A nanobody against a DsbA family protein from Kosakonia radicincitans

The starting design was a nanobody that sat with its three CDR loops against the target, a DsbA family protein from Kosakonia radicincitans. Every structure and outcome here was predicted computationally, and none was checked by experiment.

Target sequence: MDLYTEITCPWCFVGLHRLDKVLQERFPGVGADIHHHPVLLLPDAPAAGLFIPDLLRARYGVTDAKSAFARPDAEARASGFDLDLNRQRYAYPTPAAHAIILAARERGTQHQLAVAITDAYFLAARNIADAEILADVATACGFSRDEARTLALDPACHKQIEQEASSST

Starting design: QVQLQESGGGLVEAGGSLRLSCLGSGLLSAPYSVGWFRQAPGKEREFVASIPTMYDVTNYADSVKGRFTISRDNAKNTVYLQMSSLKPEDTAVYYCAGEFGDGRRVWGQGTQVTVSS

Predicted complex (target, then binder):
């Protein structure tokens, strides 16, 4: 199974949790091989992030955030998840997060890590562009803090993510 | 990379309906927005409708509001334009376009819509 995801996309949060709920309830004990492939929707995001109200106005022409958030929030609630898109104020750059997710493939924890980073971003409003935040999350998924920090900050890893994301565009 | 293919154009009587399809060879969720544009002979290409990837916000040109509906089917990697109450003024070549965060815009080849009176 191949998943093409962007961490800061609300529909990816909904999709990942629905998939995991289906796998747990309908296919317990099945070891699905889930490949994560990076998507970069906001490659121009600065390190400090894009302020989401400004992003909505500038890129989508939206002045009423409630209408833009209503369907993803409702879909998450229908699936039992406490998604509130107003909680997270910034759309951060995602190459560092994707770099660690890519490295998690060989450790057998790629899907677990992808979900954990997505949850940290949407549910806890954390800065998933920050190497220390990523290290905190990654230690539950087979990484030392030093490994995760190194991957998050490595320019060659960022370039690899940009190259892989552009191959799907 | 994303390549776009429009279909569903043709001849239709005024008041009729058509559905245009925009099929992607790469992920149509990769651009931050997918839109429809149209160009009548001798005129500039104009915006018709758009559907964003991240959020549930559709936009329409005033001339088509209430008559056209843009939608997305990610399982089929397709964006649709449902056109109804068509007028001779809607006659044009219709283009699908993907807007990317790096400033790129990718166009399809276009599909002709002709509305007869």
């Amino acid at each position: 199974m191949d998943l093409y995801t962007e961490i800061t996309c609300p529909w990816c949060f909904v999709g990942l949790h629905r998939l995991d709920k289906v796998l747990q309830e309908r296919f317990p004990g099945v070891g699905a091989d889930i490949h994560h492939h990076p998507v970069l929707l906001l490659p121009d995001a600065p390190a400090a992030g894009l302020f989401i109200p400004d992003l909505l106005r500038a890129r989508y022409g939206v002045t009423d955030a409630k209408s833009a958030f209503a369907r993803p929030d409702a879909e998450a609630r229908a699936s039992g998840f406490d998604l509130d898109l107003n909680r997270q104020r910034y759309a951060y750059p995602t190459p560092a997060a994707h770099a660690i997710i890519l490295a998690a493939r060989e450790r057998g924890t790629q899907h677990q890590l992808a979900v954990a980073i997505t949850d940290a971003y949407f549910l806890a409003a954390r800065n998933i562009a920050d190497a220390e935040i990523l290290a905190d999350v990654a230690t539950a998924c087979g990484f030392s803090r030093d490994e995760a920090r190194t991957l998050a900050l490595d320019p060659a890893c960022h370039k690899q993510i940009e190259q892989e994301a552009s191959s799907s565009t | 990379q994303v390549q776009l293919q429009e279909s569903g154009g043709g001849l239709v009587e005024a008041g009729g309906s058509l559905r245009l399809s925009c099929l992607g060879s790469g992920l149509l969720s990769a651009p931050y927005s997918v839109g429809w544009f149209r160009q009548a002979p001798g005129k500039e290409r104009e915006f018709v409708a758009s559907i964003p990837t991240m959020y549930d916000v559709t936009n329409y040109a005033d001339s088509v509001k209430g008559r056209f509906t843009i939608s997305r089917d990610n399982a089929k990697n397709t964006v649709y334009l449902q056109m109804s109450s068509l007028k001779p003024e809607d006659t044009a070549v219709y283009y699908c376009a993907g807007e990317f965060g790096d400033g790129r815009r990718v166009w399809g080849q276009g599909t002709q819509v002709t509305v007869s009176s």

Numbering runs sequentially along each chain and follows no antibody scheme. In CDR2, M54 lay against target T8, C9, P10, L41 and L42, and Y55 against target P10, L56, Y60 and F69, a largely hydrophobic surface. Beside them, D56 formed a salt bridge with target R71. In CDR1, Y32 rested on target R59 and Y60, and L27 on target Y4, while the binder's N-terminus and CDR3 met target T169. Each mutant was compared with the parent, meaning the best design up to that point.

Due to S29K and D102G, the predicted interaction was badly undermined. Binder S29 had only grazed target L41, and D102 target P43. The mutant could not be placed reliably, which the loss of such light contacts did not explain.

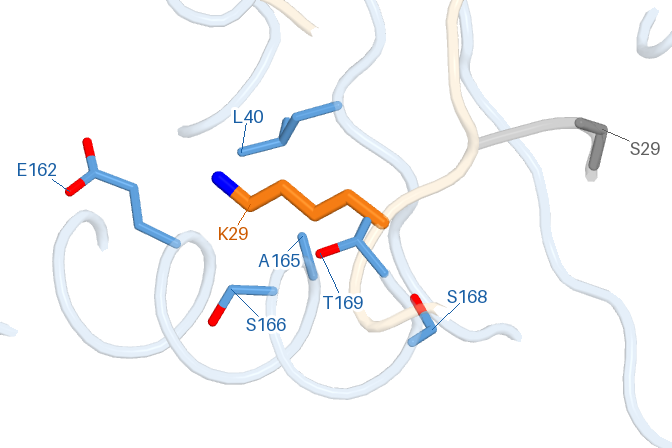
S29K overlaid on the parent's pose near target L40, S168 and T169, with the old side chain gray, the new one orange and target residues blue. These views use one predicted model apiece and draw its polar contacts as dashes; the text follows the consensus of the predictions, so the two can differ.

With M54F, D56Y and G101M included, the binder was expected to fall far short of the parent, and its pose was uncertain. The swaps removed the charge that paired with target R71 and added bulk near target L41, either of which could have hurt.

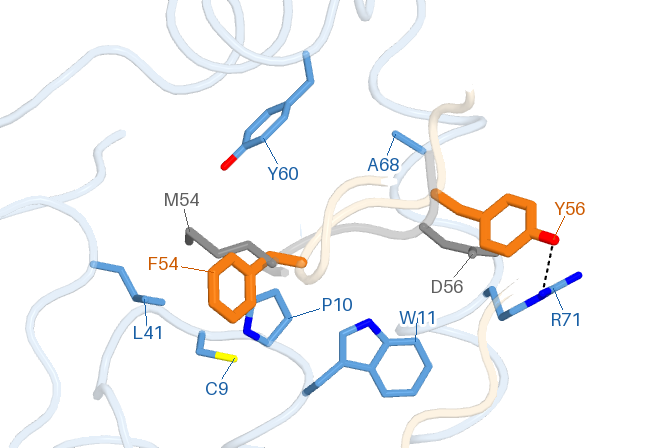
M54F and D56Y with target P10, L41, A68 and R71.

For S29K with Y32F, the computed binding outlook was negative. Binder Y32 had leaned on target R59 and Y60, and phenylalanine kept its ring, but no dependable pose emerged to show which swap was responsible.

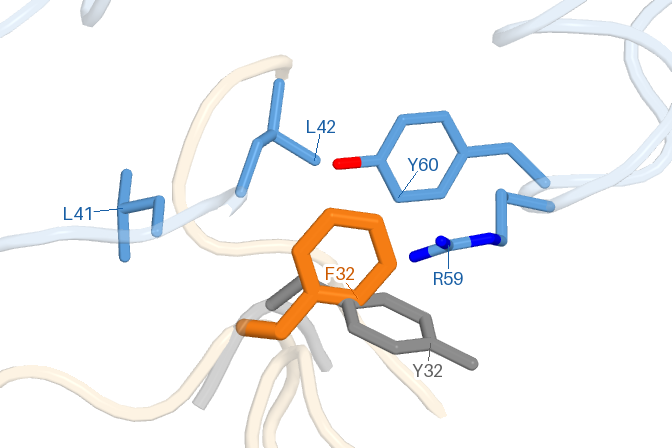
Y32F with target L41, L42, R59 and Y60.

S29E and M54V modified the binder next, and its predicted affinity fell sharply, with no settled pose. Short, branched valine may have failed to span the surface that methionine covered between target P10 and L42, though the new charge could also have contributed.

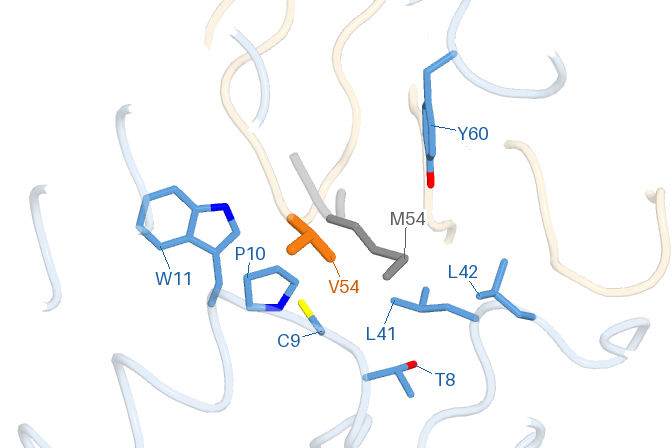
M54V overlaid on the parent's pose near target C9, P10, L41 and L42.

In the model, G26T and S29K appeared to leave the binder worse at binding. Binder G26 had made no consistent contact and S29 very little, and the mutant's placement was unclear, so the contacts offered no explanation.

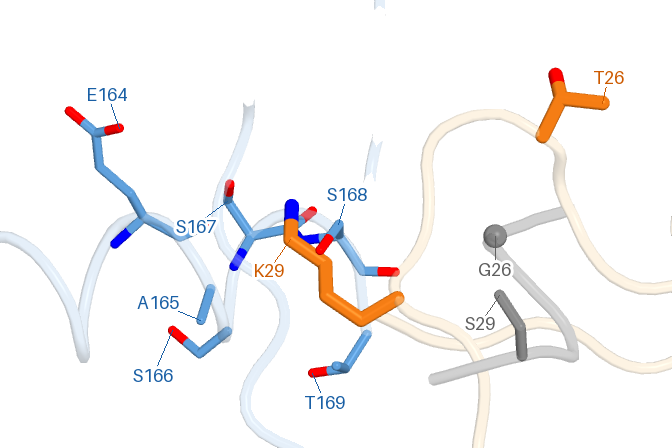
G26T and S29K overlaid on the parent's pose beside target E164 through T169.

By prediction, L27T, T53K and D102T severely compromised binding and left the pose unresolved. Binder L27 had rested on target Y4 and T53 on target L41. Shrinking one side chain and putting a charge against leucine plausibly spoiled both contacts.

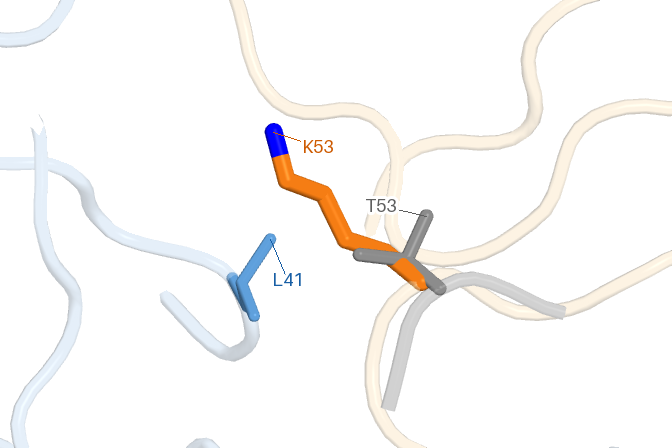
T53K beside target L41.

Owing to G26T, P31F and Y32F, the modelled interaction was greatly reinforced, and this mutant became the parent. Where glycine had offered nothing steady, T26 hydrogen-bonded to the backbone of target S168 and lay against T169, although binder V2 lost its backbone bond to that residue. F32 kept target R59 and Y60 and added L42, a neighbour suited to a ring without a hydroxyl. F31, like the proline, only brushed target L41. G26T and Y32F had each fared poorly alongside S29K, and no single swap could be credited here.

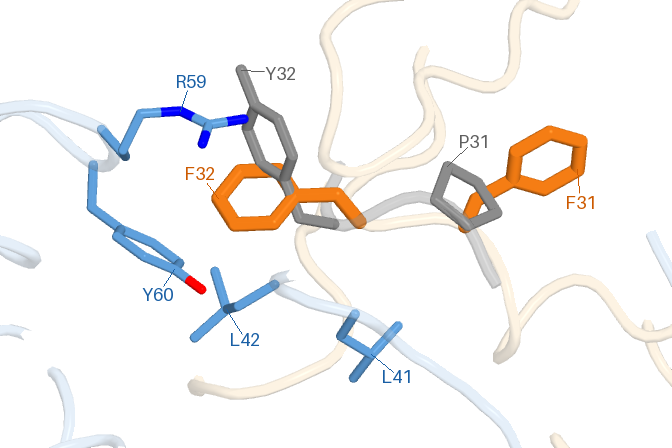
P31F and Y32F with target L41, L42, R59 and Y60.

Carrying S29K and P52G, the binder was predicted to outbind the parent, and both swaps were kept. Serine had skimmed target V39 and L41, whereas K29 lay along target Y4 and hydrogen-bonded to its backbone. G52 gave up most of proline's contact with target Y60, but binder F32, T53 and M54 all gained backbone hydrogen bonds to that tyrosine, while M54 drew away from target C9 and L41. Glycine may have let the loop settle around the tyrosine. S29K had appeared in losing mutants earlier, so its value probably depended on its neighbours.

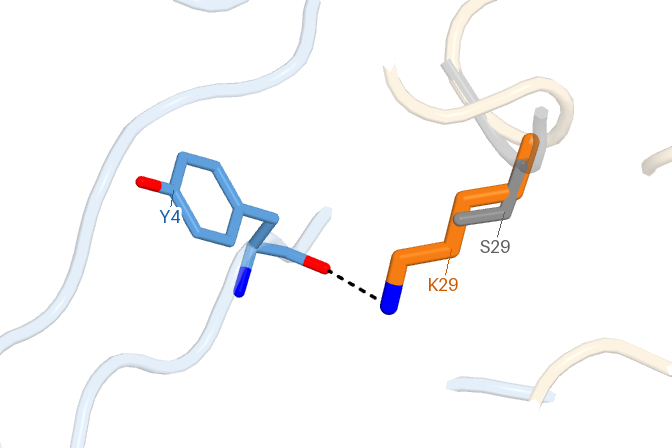
S29K beside target Y4.

The predicted outlook for V34L with Y55L was positive, and the pair was carried forward. Binder position 34 made no lasting contact before or after. Binder L55 retained target P10, L56, A68 and F69 but let go of Y60 and L85. Elsewhere, F32 reached the target's own L55 and F100 gained a backbone hydrogen bond to target R59, while T53 and M54 lost their packing against target L41 and L42, respectively. The smaller leucine perhaps allowed better seating, though V34L could have acted indirectly.

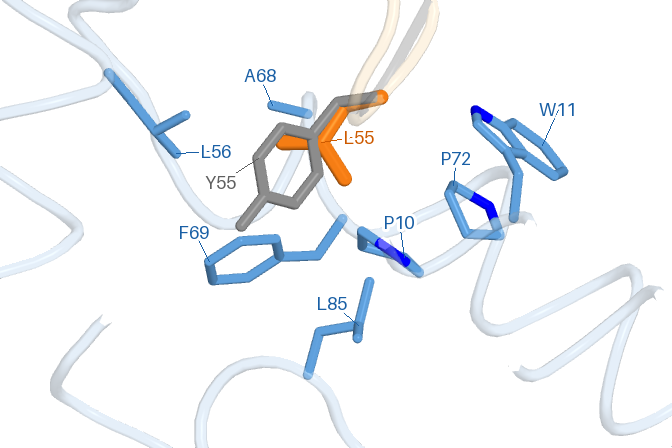
Y55L among target P10, L56, A68, F69 and L85.

Through L55V, D56P and D102A, the binder's computed affinity dropped steeply, and no trustworthy pose remained. Binder D56 had touched target W11 and paired with R71. Proline could not supply that charge and restricted the backbone, while valine probably reached less far toward target F69.

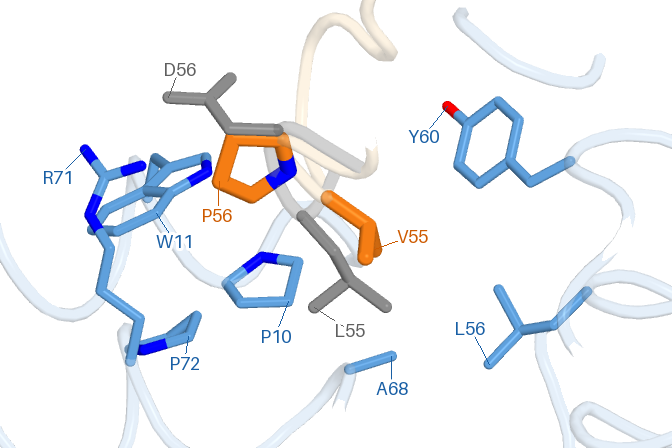
L55V and D56P overlaid on the parent's pose near target P10, W11, L56 and R71.

As modelled, T26V and G101R left the binder far worse at binding and without a clear placement. Valine lacked the hydroxyl that had bonded to target S168. Binder G101 had made a backbone hydrogen bond to target R59, so arginine there may have brought both crowding and charge repulsion.

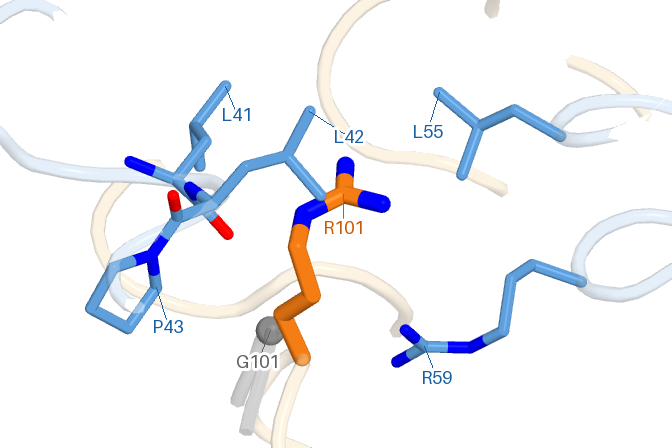
G101R overlaid on the parent's pose near target L42, P43 and R59.

In the calculations, T26P, G52F and G101A appeared to compromise binding heavily. Proline likewise removed the hydroxyl facing target S168, and the other swaps put side chains where glycines had approached target Y60 and R59. Without a reliable pose, crowding remained only a suspicion.

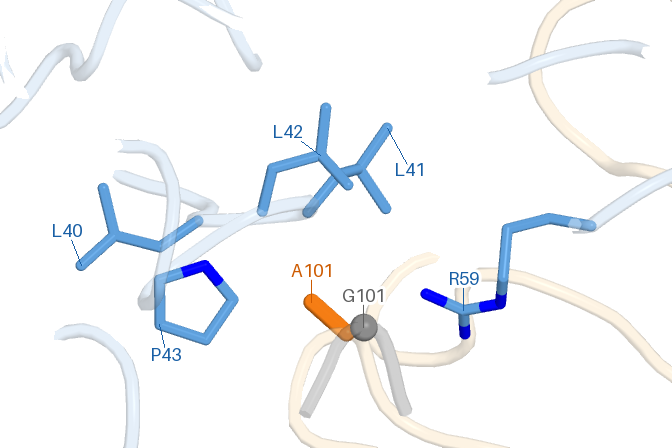
G101A overlaid on the parent's pose near target L41, P43 and R59.

Because of M54F and L55F, the predicted interaction was much weakened, although this mutant still had a defined pose. F54 kept target Y60 and gained C9, L41, L42 and L55, but lost methionine's contact with target P10 and the backbone hydrogen bond to W11. Binder F55 held leucine's partners and added target L85. The rings touched more of the target, yet perhaps pushed the loop out of its better fit.

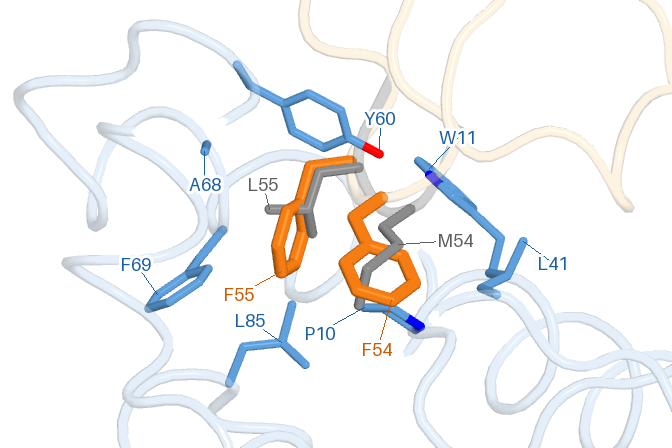
M54F and L55F among target P10, W11, Y60, F69 and L85.

With A30G and T53D present, the binder was expected to underperform the parent by a wide margin, and it found no convincing pose. Binder A30 had lightly touched target V39, L41 and T169, while T53 made a backbone hydrogen bond to target Y60. Burying an aspartate there may have been costly, and glycine may have loosened CDR1.

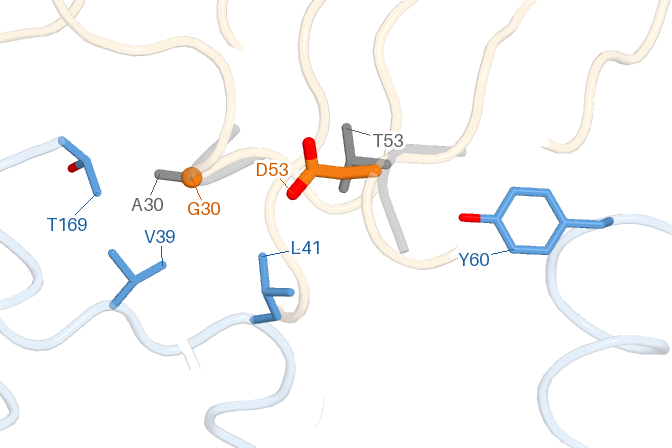
A30G and T53D with target V39, L41, Y60 and T169.

For T26L, F32S and G52N, the modelled outlook was strongly negative and the placement doubtful. Serine could hardly replace a ring that spanned target L42, L55, R59 and Y60. The mutant also lacked the T26 hydroxyl and the flexibility of G52, so the cause may have been shared.

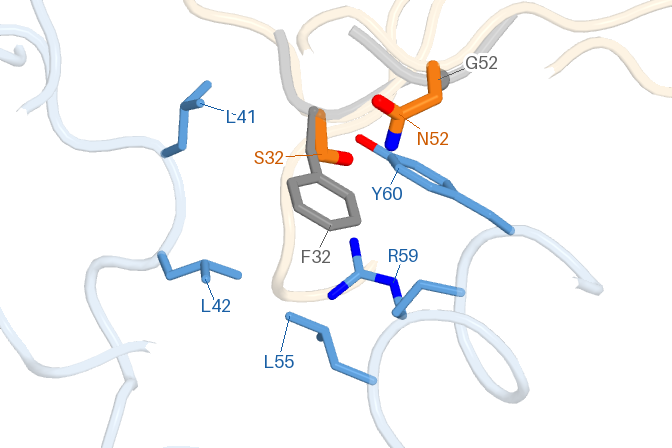
F32S and G52N overlaid on the parent's pose near target L42, L55, R59 and Y60.

When G52Y and T53N altered the binder, its predicted affinity fell a long way, and its pose became uncertain. This stretch of backbone had run beside target Y60 and hydrogen-bonded to it. A bulky ring in place of glycine could have obstructed that approach, though the asparagine was not tested separately.

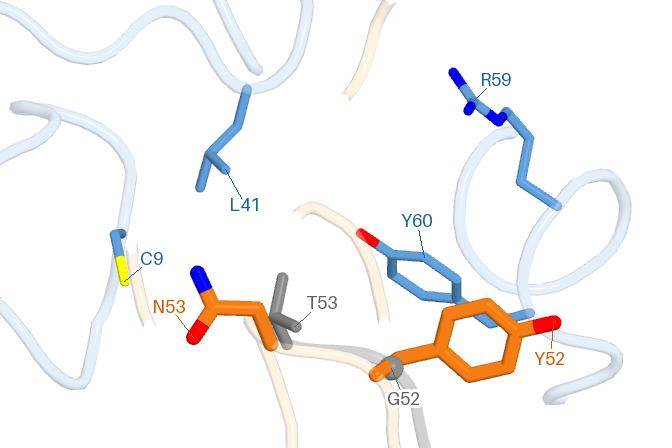
G52Y and T53N with target C9, L41, R59 and Y60.

In the model, L55D and F100K seemed to make the binder much poorer at binding, with no secure placement. Both traded a hydrophobic side chain for a charge. Aspartate was probably ill suited to leucine's site among target P10, L56, A68 and F69, and lysine removed the ring from a residue that had rested on target T169.

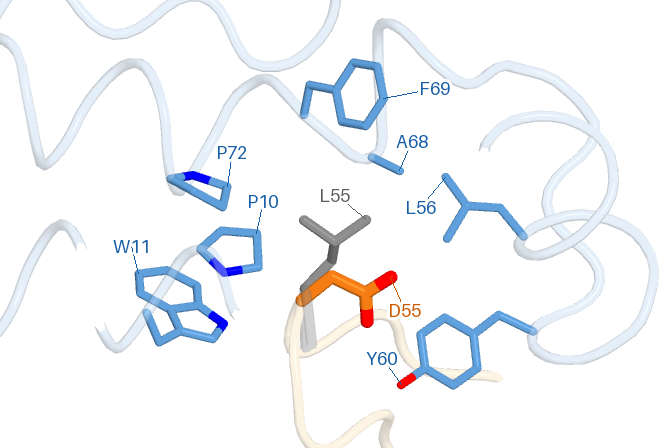
L55D overlaid on the parent's pose near target P10, L56, A68 and F69.

According to the prediction, M54A and L55F compromised binding severely and left no credible pose. Alanine removed most of a side chain that had lain against target P10 and Y60. L55F had now fared badly beside both a large and a small residue at binder position 54, which cast suspicion on it without isolating it.

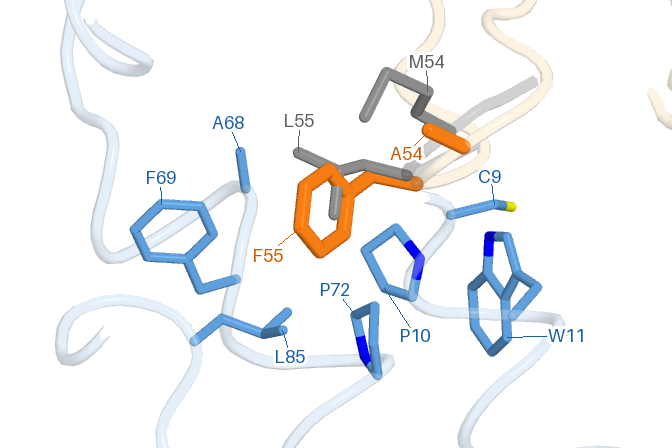
M54A and L55F overlaid on the parent's pose near target P10, W11, F69 and L85.

The best design overall carried G26T, S29K, P31F, Y32F, V34L, P52G and Y55L. It was predicted to bind far better than the starting design, and its interface was modelled with confidence.

Final design: QVQLQESGGGLVEAGGSLRLSCLGSTLLKAFFSLGWFRQAPGKEREFVASIGTMLDVTNYADSVKGRFTISRDNAKNTVYLQMSSLKPEDTAVYYCAGEFGDGRRVWGQGTQVTVSS

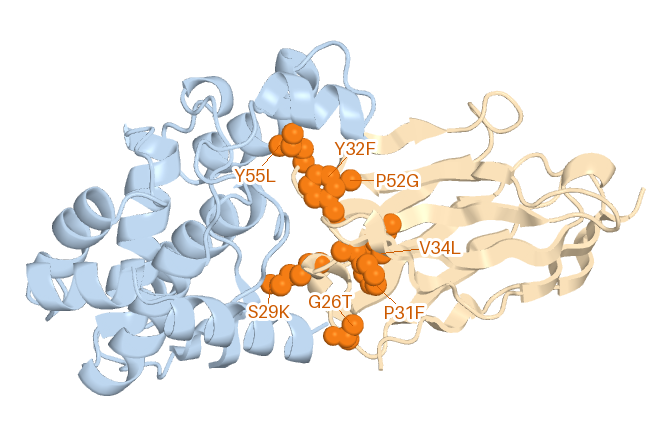
The whole final complex, with the target pale blue, the binder pale orange and side chains that differ from the start as orange spheres.

The predictions favored a binder that gathered around target R59 and Y60. Binder F32 supplied a hydrophobic ring against both and against the neighbouring leucines. Backbone hydrogen bonds tied binder F32, T53 and M54 to target Y60, and F100 and G101 to target R59, an arrangement that seemed to suit glycine at binder positions 52 and 101. The hydrophobic surface around target P10 was best served by methionine at 54 and leucine at 55, while acidic D56 and E99 paired with target R71 and R59, respectively. In CDR1, threonine at 26 and lysine at 29 bonded to the target backbone at S168 and Y4, with L27 also resting on target Y4. Binder F31 and L34 came along without a clear role in the contacts.

The predictions disfavored mutants that enlarged the glycines at binder positions 52 and 101, put charges at 53, 55 or 100, or removed the hydroxyl at 26, the ring at 32 or the acid at 56. They also went against phenylalanine or shortened side chains at 54 and 55. Since the swaps always came in groups, these preferences were inferred from combinations, but together they pointed to medium-sized hydrophobic side chains in CDR2 and room for the backbone to approach the target closely.